# An antibody Fv against DNA gyrase subunit A

The target was DNA gyrase subunit A from Brevibacterium, possibly a single domain of it.

Target sequence (residues cited without a prefix): MKTPGKKQPTASDAQQEETNLIGRIALLEALCTGLDRRREVLEVLEAAEDPDIALERLQDKLDLEPEGARAVLDMQLLRLTTTERDKTAAELAEAHVRLRKVRQESME

Starting Fv (heavy chain H: and light chain L:, each numbered sequentially): VH: QVQLVQSGAEMKKPGSSVKVSCKASGGIKLISIIDWVRQAPGQGLEWMGGIDPPPEEAKYAEKFQGRLTITADRATNTAYMELSSLRFEDTAIYYCARFTFLLNTKESEQYWGQGTLVTVSS VL: DIVMTQSPLSLPVTPGEPASISCRSNQSLVDTVGYTYLNWYLQRPGQSPQVLIYFALKRAPGVPDRFSGSGSGTDFTLKISRVEAEDVGVYYCMQNYYELLTFGPGTKVDIK

The predicted pose of the binder on its target:
């Protein structure tokens, strides 16, 4: 639903939105990677003695940064369902589209 | 290993259309992130357009707006470009490429196809 | 519109000597968290382009350490510390910060 009457964001608002979107995209990318490679995620978790070891092994196995590996480790199992995997992918796509719009709107 | 493999060379007449395919293999994520770049003989690289992840939305350089259509088929991991109303100056090598960065990974996902020569002549 | 320029457009080199190629953008390519969306590609004769440098500074896998990138928001440099015969070809910079991608005009590197 569109928000009628809302003013265009200022340059400071656009910079903040870009920063937020970049962070959100990085998180969603990690989740999509974990969901796509869920069997490897489970193998790592089953073999690890504790969560700290699991975190390190996820980073190496899936080639993820620490924040992304934490997101995969902490995600709710219900995200593994087909509907939730599709929703996660859709959220990532929407964030990319929004980021490009924010960048284009701030072009000099 | 990740590969982008393009369809073969085409000989076309002015006014016709060409459709070039770009098949991805080797575990490429988000096949909808494919750009198209062409290179006329003796010239530099020219970006034509690209396709975004689902919902799939194509974007085009202004020069090609109205003549270029970019699509993707996730079932076959294949992206396509179709250029209509061909002119002599459309003679070029057409590349598909992936310029996407995955911000959360330690490696880039940049790849180029092998190129498809399209020759437009009478 | 983003304009990307390169200097020089033609660069004759002597093997074993350093080489340097400049790229300039009319717009900053740095995002709010510090990522810089400037890439360098080499196209050897008869081949597809290949990525050398991404995010302005990072060498792509398999690229020799004689290649390095540097620069700031609008001014970028690709350096080859010791040119080898296999380095002949055309070097392109490219920006992928904005949705409409832009290549520089290219710098042709040839042996003297």
């Amino acid at each position: 639903m569109k928000t009628p009457g809302k003013k265009q964001p200022t340059a400071s608002d656009a910079q903040q939105e870009e920063t937020n979107l970049i962070g959100r995209i990085a998180l969603l990318e990690a989740l999509c990677t974990g969901l796509d490679r869920r069997r490897e995620v489970l193998e790592v978790l089953e073999a690890a003695e504790d969560p700290d070891i699991a975190l390190e092994r996820l980073q190496d196995k899936l080639d993820l940064e620490p924040e992304g590996a934490r997101a995969v480790l902490d995600m709710q199992l219900l995200r593994l369902t087909t509907t939730e995997r599709d929703k996660t992918a859709a959220e990532l796509a929407e964030a990319h589209v929004r980021l490009r719009k924010v960048r284009q709107e701030s072009m000099e | 290993q990740v590969q982008l493999v393009q369809s073969g060379a085409e000989m076309k007449k002015p006014g016709s259309s060409v459709k070039v395919s770009c098949k991805a293999s080797g575990g490429i994520k988000l096949i909808s992130i494919i750009d198209w770049v062409r290179q006329a003989p003796g010239q530099g690289l020219e970006w034509m357009g690209g396709i975004d992840p689902p919902p799939e939305e194509a974007k085009y350089a202004e020069k090609f707006q109205g003549r270029l259509t970019i699509t993707a088929d996730r079932a076959t991991n294949t992206a396509y470009m179709e250029l209509s109303s061909l002119r002599f100056e459309d003679t070029a090598i057409y590349y598909c490429a992936r310029f996407t960065f995955l911000l959360n990974t330690k490696e880039s996902e940049q790849y180029w196809g092998q190129g498809t020569l399209v020759t437009v002549s009478s | 519109d983003i304009v990307m320029t390169q200097s020089p457009l033609s660069l004759p080199v002597t093997p074993g000597e350093p080489a340097s190629i400049s790229c300039r953008s009319n717009q900053s390519l740095v995002d709010t968290v510090g990522y810089t969306y400037l890439n360098w590609y080499l196209q050897r004769p008869g081949q597809s382009p290949q990525v050398l440098i991404y995010f302005a500074l990072k060498r792509a896998p398999g690229v020799p350490d004689r290649f390095s990138g540097s620069g700031s928001g609008t001014d970028f440099t690709l350096k080859i510390s010791r040119v080898e015969a296999e380095d002949v070809g055309v070097y392109y910079c490219m920006q992928n910060y904005y949705e409409l991608l832009t290549f520089g005009p290219g710098t042709k590197v040839d042996i003297k």

All structures and binding outcomes here were computed, and no affinity measurement backs them.

## The CDR3 loops and the edge of CDR-H2

The first candidate put glutamate in place of H:Leu103 and serine in place of L:Tyr98. In the starting design, which served as the baseline, the CDR-H3 leucine lay against target Ile25 and made a backbone hydrogen bond to Glu29, while the CDR-L3 tyrosine covered Arg103 and Met107. The pair was predicted to be very harmful. The complex could not be modelled reliably, but a carboxylate would be ill suited to a nonpolar patch beside an acid, and serine would cover little of what the ring had.

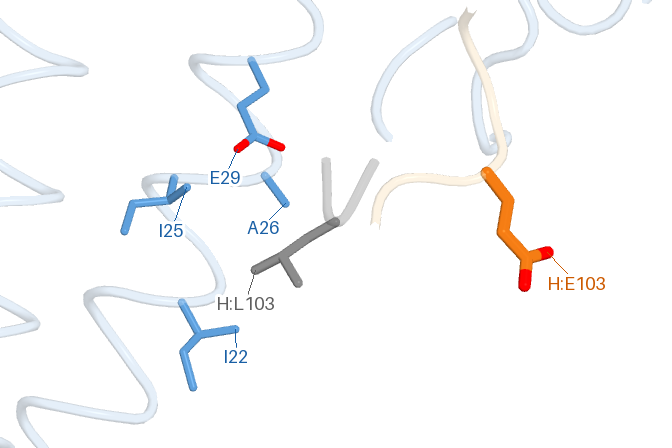
Glutamate in place of H:Leu103, laid onto the baseline pose near Ile22, Ile25, Ala26 and Glu29, with the old side chain gray, the new one orange and target residues blue. Each close-up shows one of several predicted models, with close polar atoms joined by dashes; a bond that most other predictions lack is treated as absent in the text.

Next came glutamate in place of H:Pro54, a CDR-H2 residue that only grazed Ala93, and phenylalanine in place of L:Tyr98, the ring over Arg103 and Met107. These substitutions were predicted to be harmless, with no real gain, and were not kept. The glutamate brushed Ala93, Glu94 and Val97, and the phenylalanine held Met107 but no longer Arg103. The tyrosine hydroxyl therefore seemed dispensable.

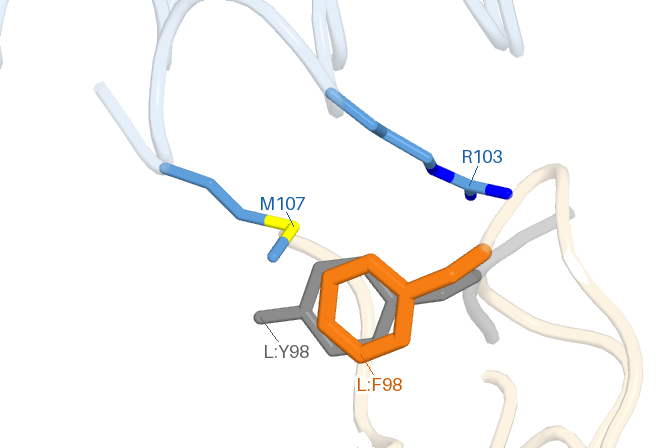
Phenylalanine in place of L:Tyr98, with target Arg103 and Met107.

Another candidate carried phenylalanine in place of H:Ile31 in CDR-H1 and isoleucine in place of H:Pro55 in CDR-H2. Neither original residue had a lasting contact with the target. The combination was predicted to be helpful and became the baseline. H:Ile55 settled against Ala90, Ala93 and Glu94, while H:Phe31 just reached Leu92. Elsewhere, H:Pro54 closed on Ala93, L:Gln27 met Met107, and L:Tyr97 gained a backbone hydrogen bond to Arg103. Alanines leave room on a helix face for a branched nonpolar side chain, which may explain the gain, although the two substitutions were never separated.

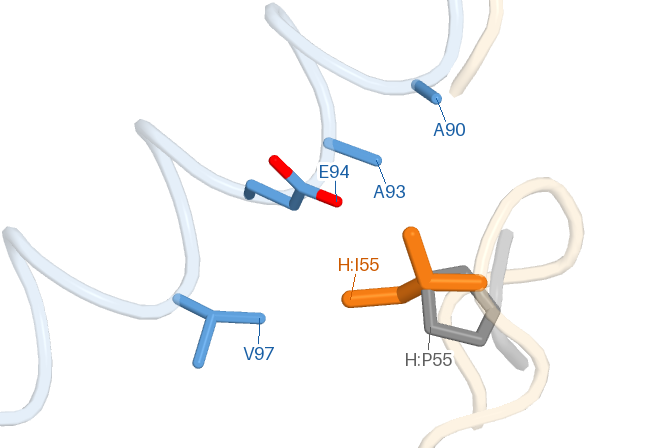
Isoleucine in place of H:Pro55, with target Ala90, Ala93, Glu94 and Val97.

Proline in place of H:Thr105, which rested on Asp63 in a target loop, was combined with alanine in place of L:Tyr98, still against Arg103 and Met107. The prediction was of a very harmful change, and no dependable pose emerged. Proline may have distorted CDR-H3. It was also suggestive that both small replacements for L:Tyr98 had accompanied large losses, whereas an aromatic one had been tolerated.

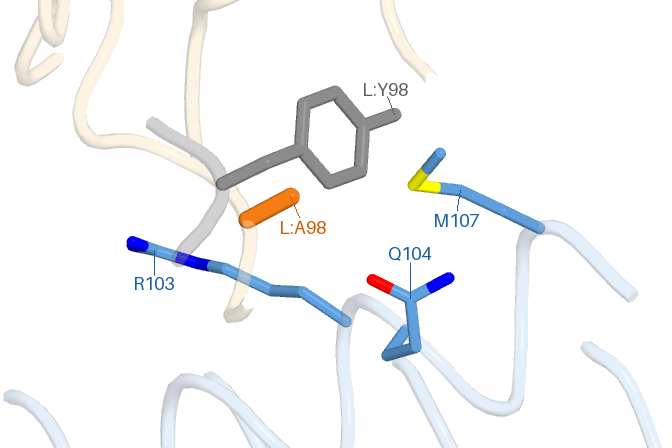
Alanine in place of L:Tyr98, with target Arg103, Gln104 and Met107.

## CDR-H1 and the surface around Asp36

Two lysines were then exchanged, with tyrosine in place of H:Lys29 and arginine in place of H:Lys106. The former had been in slight contact with Asp36, the latter with Glu65. This candidate was predicted to be harmful and was set aside. Yet the tyrosine lay against Asp36, the arginine formed a salt bridge with Asp63, and H:Asn104 gained a hydrogen bond to the backbone of Ala26. These contacts did not explain the loss.

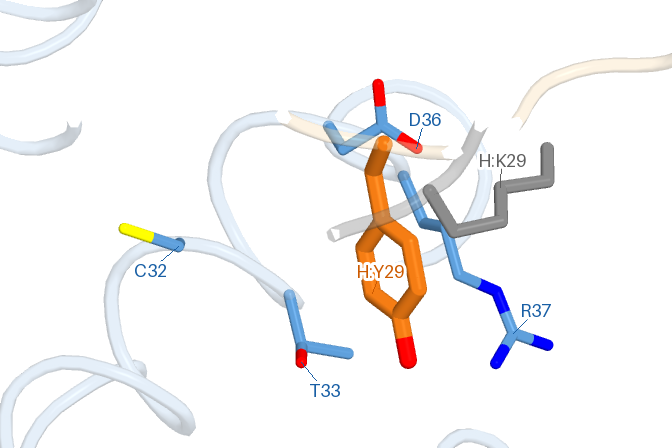
Tyrosine in place of H:Lys29, with target Cys32, Thr33, Asp36 and Arg37.

The following candidate had arginine in place of H:Leu30, which made no persistent contact, and isoleucine in place of L:Val33, which sat against Ile22 from CDR-L1. Predicted to be helpful, both substitutions entered the baseline. H:Arg30 ran along Cys32 and formed a salt bridge with Asp36, H:Lys29 moved against the same aspartate, and L:Ile33 stayed on Ile22. L:Asp31 lost its salt bridge with Arg103. A long cation reaching an acid and a slightly larger nonpolar group on Ile22 were both plausible sources of the gain.

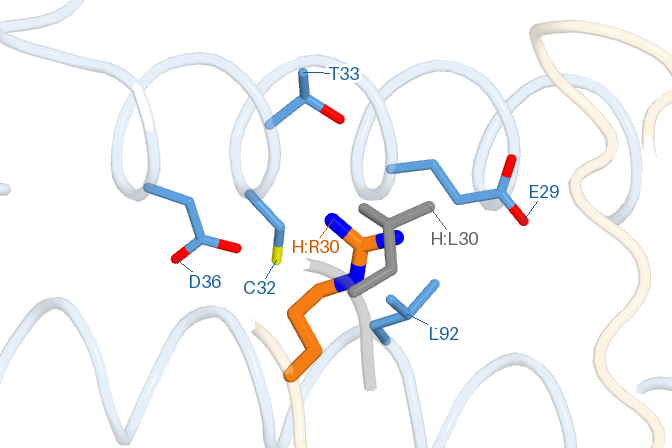
Arginine in place of H:Leu30, with target Glu29, Cys32, Thr33, Asp36 and Leu92.

## CDR-L3 at Arg103 and the heavy chain loops

Aspartate in place of H:Glu57, at the fringe of Val97, was paired with phenylalanine in place of L:Tyr97. That tyrosine hydrogen-bonded to Glu18, lay against Arg103 and made a backbone hydrogen bond to it. The exchange was predicted to be harmless but no better, so the baseline stood. The shorter acid still only skimmed Val97. Phenylalanine kept both interactions with Arg103 and gave up the bond to Glu18, which instead gained a backbone hydrogen bond with L:Thr32. The ring appeared to matter more than its hydroxyl.

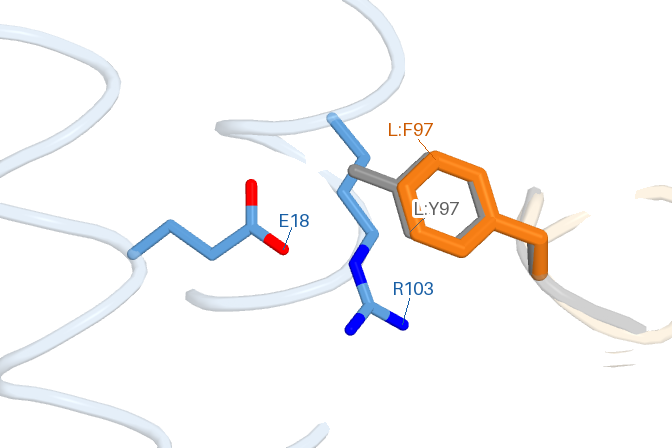
Phenylalanine in place of L:Tyr97, with target Glu18 and Arg103.

Phenylalanine in place of L:Tyr97, between Glu18 and Arg103, was tried again with arginine in place of H:Leu102, which leaned on Glu29. Together they were predicted to be very harmful. The phenylalanine held Arg103 as before, and L:Asp31 regained its salt bridge. The arginine, however, hydrogen-bonded to Thr33 instead of pairing with Glu29. H:Leu103 came away from Ile22, H:Asn104 lost its packing with Glu29, and framework residue H:Arg74 lost a salt bridge with Asp86. Since the phenylalanine had been tolerated earlier, a disturbed fit of CDR-H3 was the likelier cause.

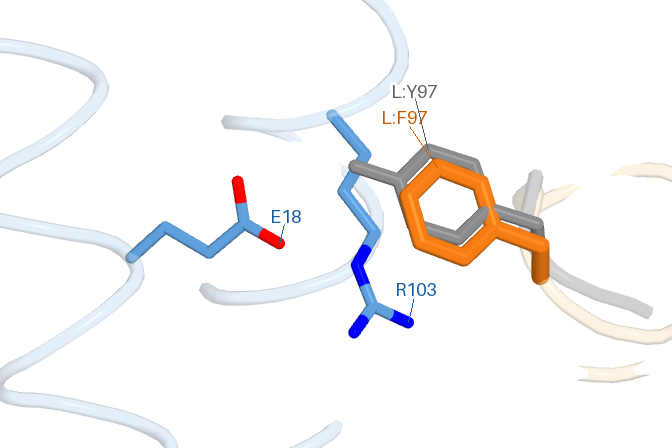
Phenylalanine in place of L:Tyr97, shown beside target Glu18 and Arg103.

A further candidate joined the same phenylalanine in place of L:Tyr97 to isoleucine in place of H:Leu103. The tyrosine touched Glu18 and Arg103; the leucine covered Ile22 and Ile25 and bonded to Glu29 through its backbone. This too was predicted to be very harmful. The Arg103 contacts and the backbone bond to Glu29 survived, but H:Ile103 engaged neither target isoleucine. Isoleucine branches nearer the backbone than leucine, so the patch probably required a particular shape as well as hydrophobicity.

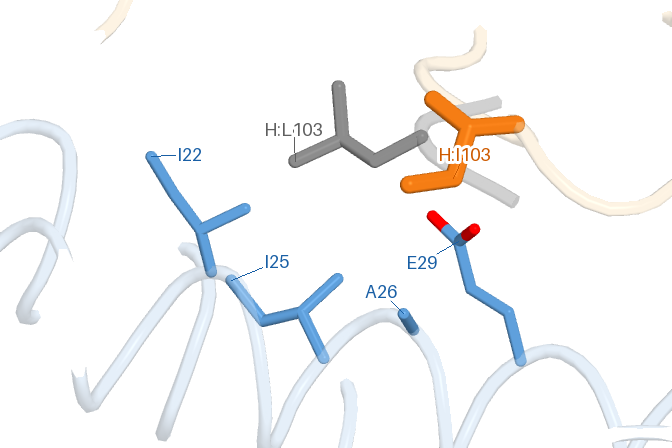
Isoleucine in place of H:Leu103, with target Ile22, Ile25, Ala26 and Glu29.

## CDR-L1 and the surrounding contacts

Lysine in place of H:Glu107, which had no regular target partner, came with isoleucine in place of L:Thr32, which touched Gln15 and Glu18 and hydrogen-bonded to Thr19. The result was predicted to be harmful. The lysine formed a salt bridge with Asp63, and L:Asp31 recovered its own with Arg103. Isoleucine contacted Gln15, Glu18 and Thr19 but could not supply the threonine's hydrogen bond. L:Ile2 and L:Gln27 also left Met107, and L:Tyr98 left Arg103. The light chain's losses may have outweighed the new charge pairs.

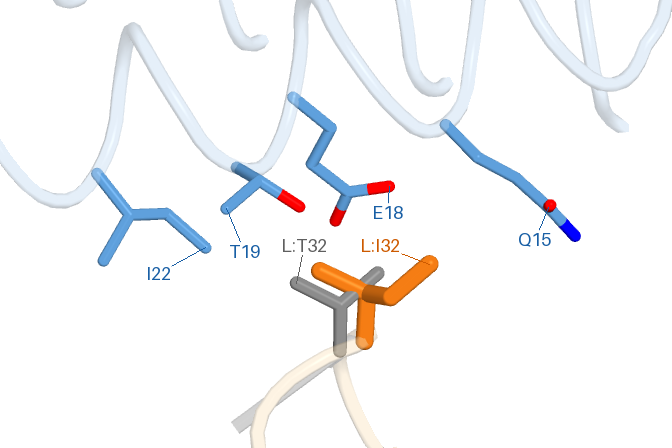
Isoleucine in place of L:Thr32, with target Gln15, Glu18, Thr19 and Ile22.

Isoleucine in place of H:Asp52, then lying against Ala93, was tested with valine in place of L:Tyr97, the partner of Glu18 and Arg103. A very harmful effect was predicted, and the Fv could not be placed with confidence. Valine lacks a flat face to lay along an arginine, while removing the aspartate may have unsettled CDR-H2. Either could have been responsible.

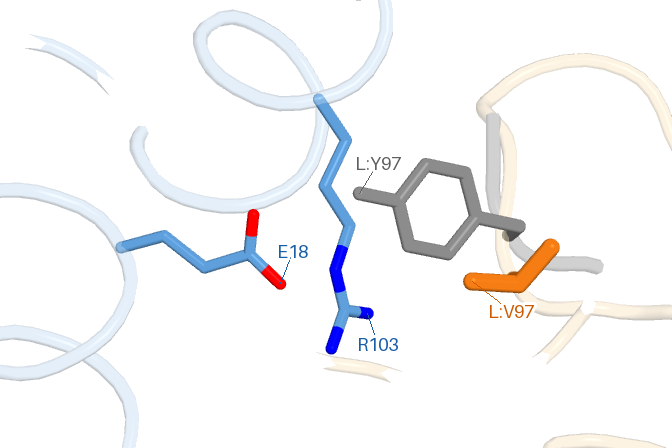
Valine in place of L:Tyr97, with target Glu18 and Arg103.

Within CDR-L1, valine in place of L:Ile33 restored the original residue against Ile22. It was accompanied by serine in place of L:Tyr37, which lay on Arg103 and hydrogen-bonded to it. The candidate was predicted to be harmful. Valine still met Ile22, but serine hardly reached Arg103. CDR-H3 contacts also shifted: H:Phe101 met His96, and H:Asn104 traded its packing with Glu29 for Glu65 and a bond to the Ala26 backbone. Thinner coverage of Arg103 was a reasonable explanation, though the reversion may have contributed.

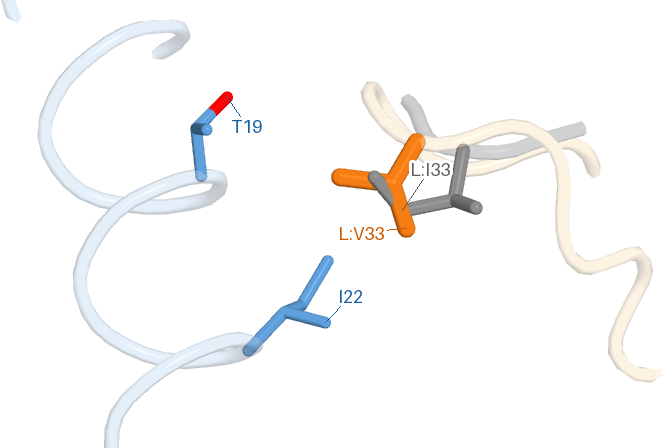
Valine in place of L:Ile33, with target Thr19 and Ile22.

## CDR-H3 along Ala26 and Glu29

Isoleucine in place of H:Leu102, the neighbor of Glu29, was combined with glutamine in place of L:Tyr97, which spanned Glu18 and Arg103. The two were predicted to be very harmful, leaving no trustworthy model of the contacts. As with valine, the loss of the light chain ring was a possible cause. So was a poor fit in CDR-H3, where neither replacement for H:Leu102 had fared well.

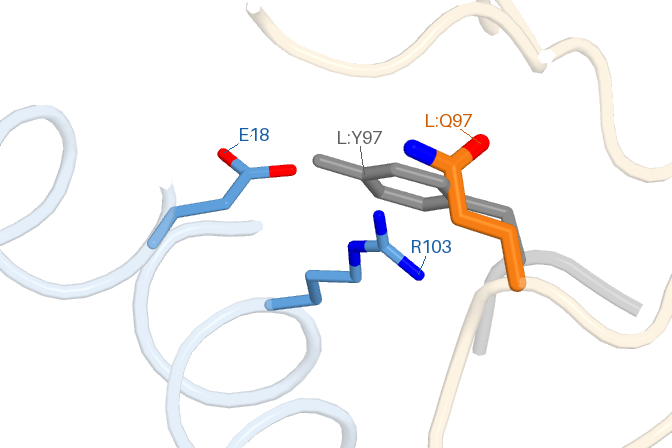
Glutamine in place of L:Tyr97, with target Glu18 and Arg103.

Aspartate in place of H:Ile55 changed the residue over Ala90, Ala93 and Glu94. Alongside it was alanine in place of H:Asn104, which contacted Ala26 and Glu29 and made a backbone hydrogen bond to the latter. This pairing was predicted to be harmful. Alanine preserved the asparagine's contacts and added Ala30, whereas aspartate left its patch and merely brushed Val97. The salt bridge between H:Arg74 and Asp86 disappeared, and H:Glu107 approached the like-charged Asp63, although L:Glu99 paired with Arg100. An acid probably suited the alanine-rich surface beside Glu94 poorly.

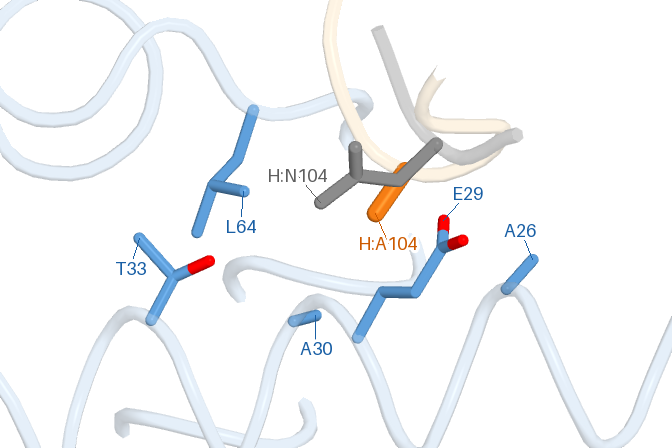
Alanine in place of H:Asn104, with target Ala26, Glu29, Ala30, Thr33 and Leu64.

Isoleucine in place of H:Phe101, which only lightly touched Glu29, was paired with phenylalanine in place of L:Tyr97, again at Glu18 and Arg103. The substitutions were predicted to be helpful and were carried into the baseline. The isoleucine remained marginal to Glu29, the phenylalanine retained its hold on Arg103, and L:Thr32 again gained a backbone hydrogen bond to Glu18. The contacts resembled those of the neutral candidate with L:Phe97 and did not explain the gain. A better-settled CDR-H3 was one possibility.

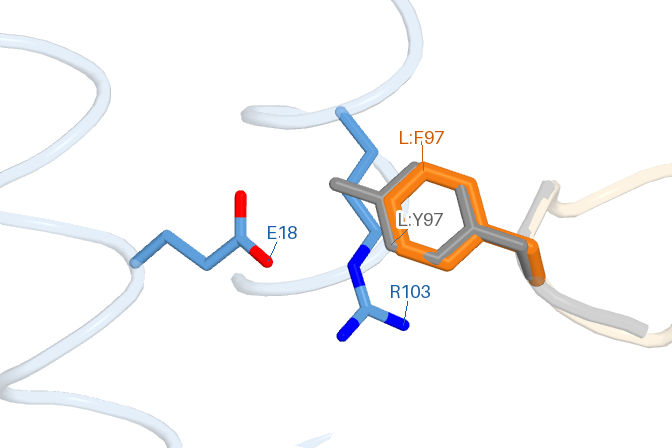
Phenylalanine in place of L:Tyr97, drawn with target Glu18 and Arg103.

## The interface as a whole

That candidate was the best overall. It differed from the start by H:Arg30, H:Phe31, H:Ile55, H:Ile101, L:Ile33 and L:Phe97, and its predicted binding was much improved, with moderate confidence in the modelled interface.

Final Fv: VH: QVQLVQSGAEMKKPGSSVKVSCKASGGIKRFSIIDWVRQAPGQGLEWMGGIDPPIEEAKYAEKFQGRLTITADRATNTAYMELSSLRFEDTAIYYCARFTILLNTKESEQYWGQGTLVTVSS VL: DIVMTQSPLSLPVTPGEPASISCRSNQSLVDTIGYTYLNWYLQRPGQSPQVLIYFALKRAPGVPDRFSGSGSGTDFTLKISRVEAEDVGVYYCMQNFYELLTFGPGTKVDIK

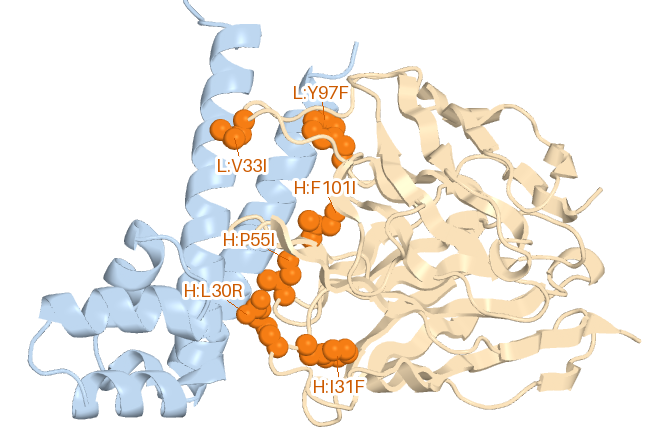
The final complex, with the target pale blue, the binder pale orange and side chains that differ from the start as orange spheres.

Because substitutions came in pairs, the preferences at single positions remained inferences. Along the target helix bearing Ile22, Ile25 and Glu29, the predictions favored leucine at both H:102 and H:103, with backbone hydrogen bonds from H:Leu103 and H:Asn104 to Glu29. They also favored a branched nonpolar residue at L:33 and the hydrogen-bonding L:Thr32 near Thr19. Around Arg103 and Met107, they favored aromatic rings at L:37, L:97 and L:98, with the hydroxyl optional at the latter two. Toward the edges, they favored nonpolar H:Ile55 over Ala90 and Ala93, and H:Arg30 reaching Asp36.

The predictions argued against small or nonaromatic replacements for the light chain rings, charge or isoleucine at the two CDR-H3 leucines, and an acid at H:55. They gave no support to adding salt bridges with Asp63, which appeared only in candidates predicted to bind less well.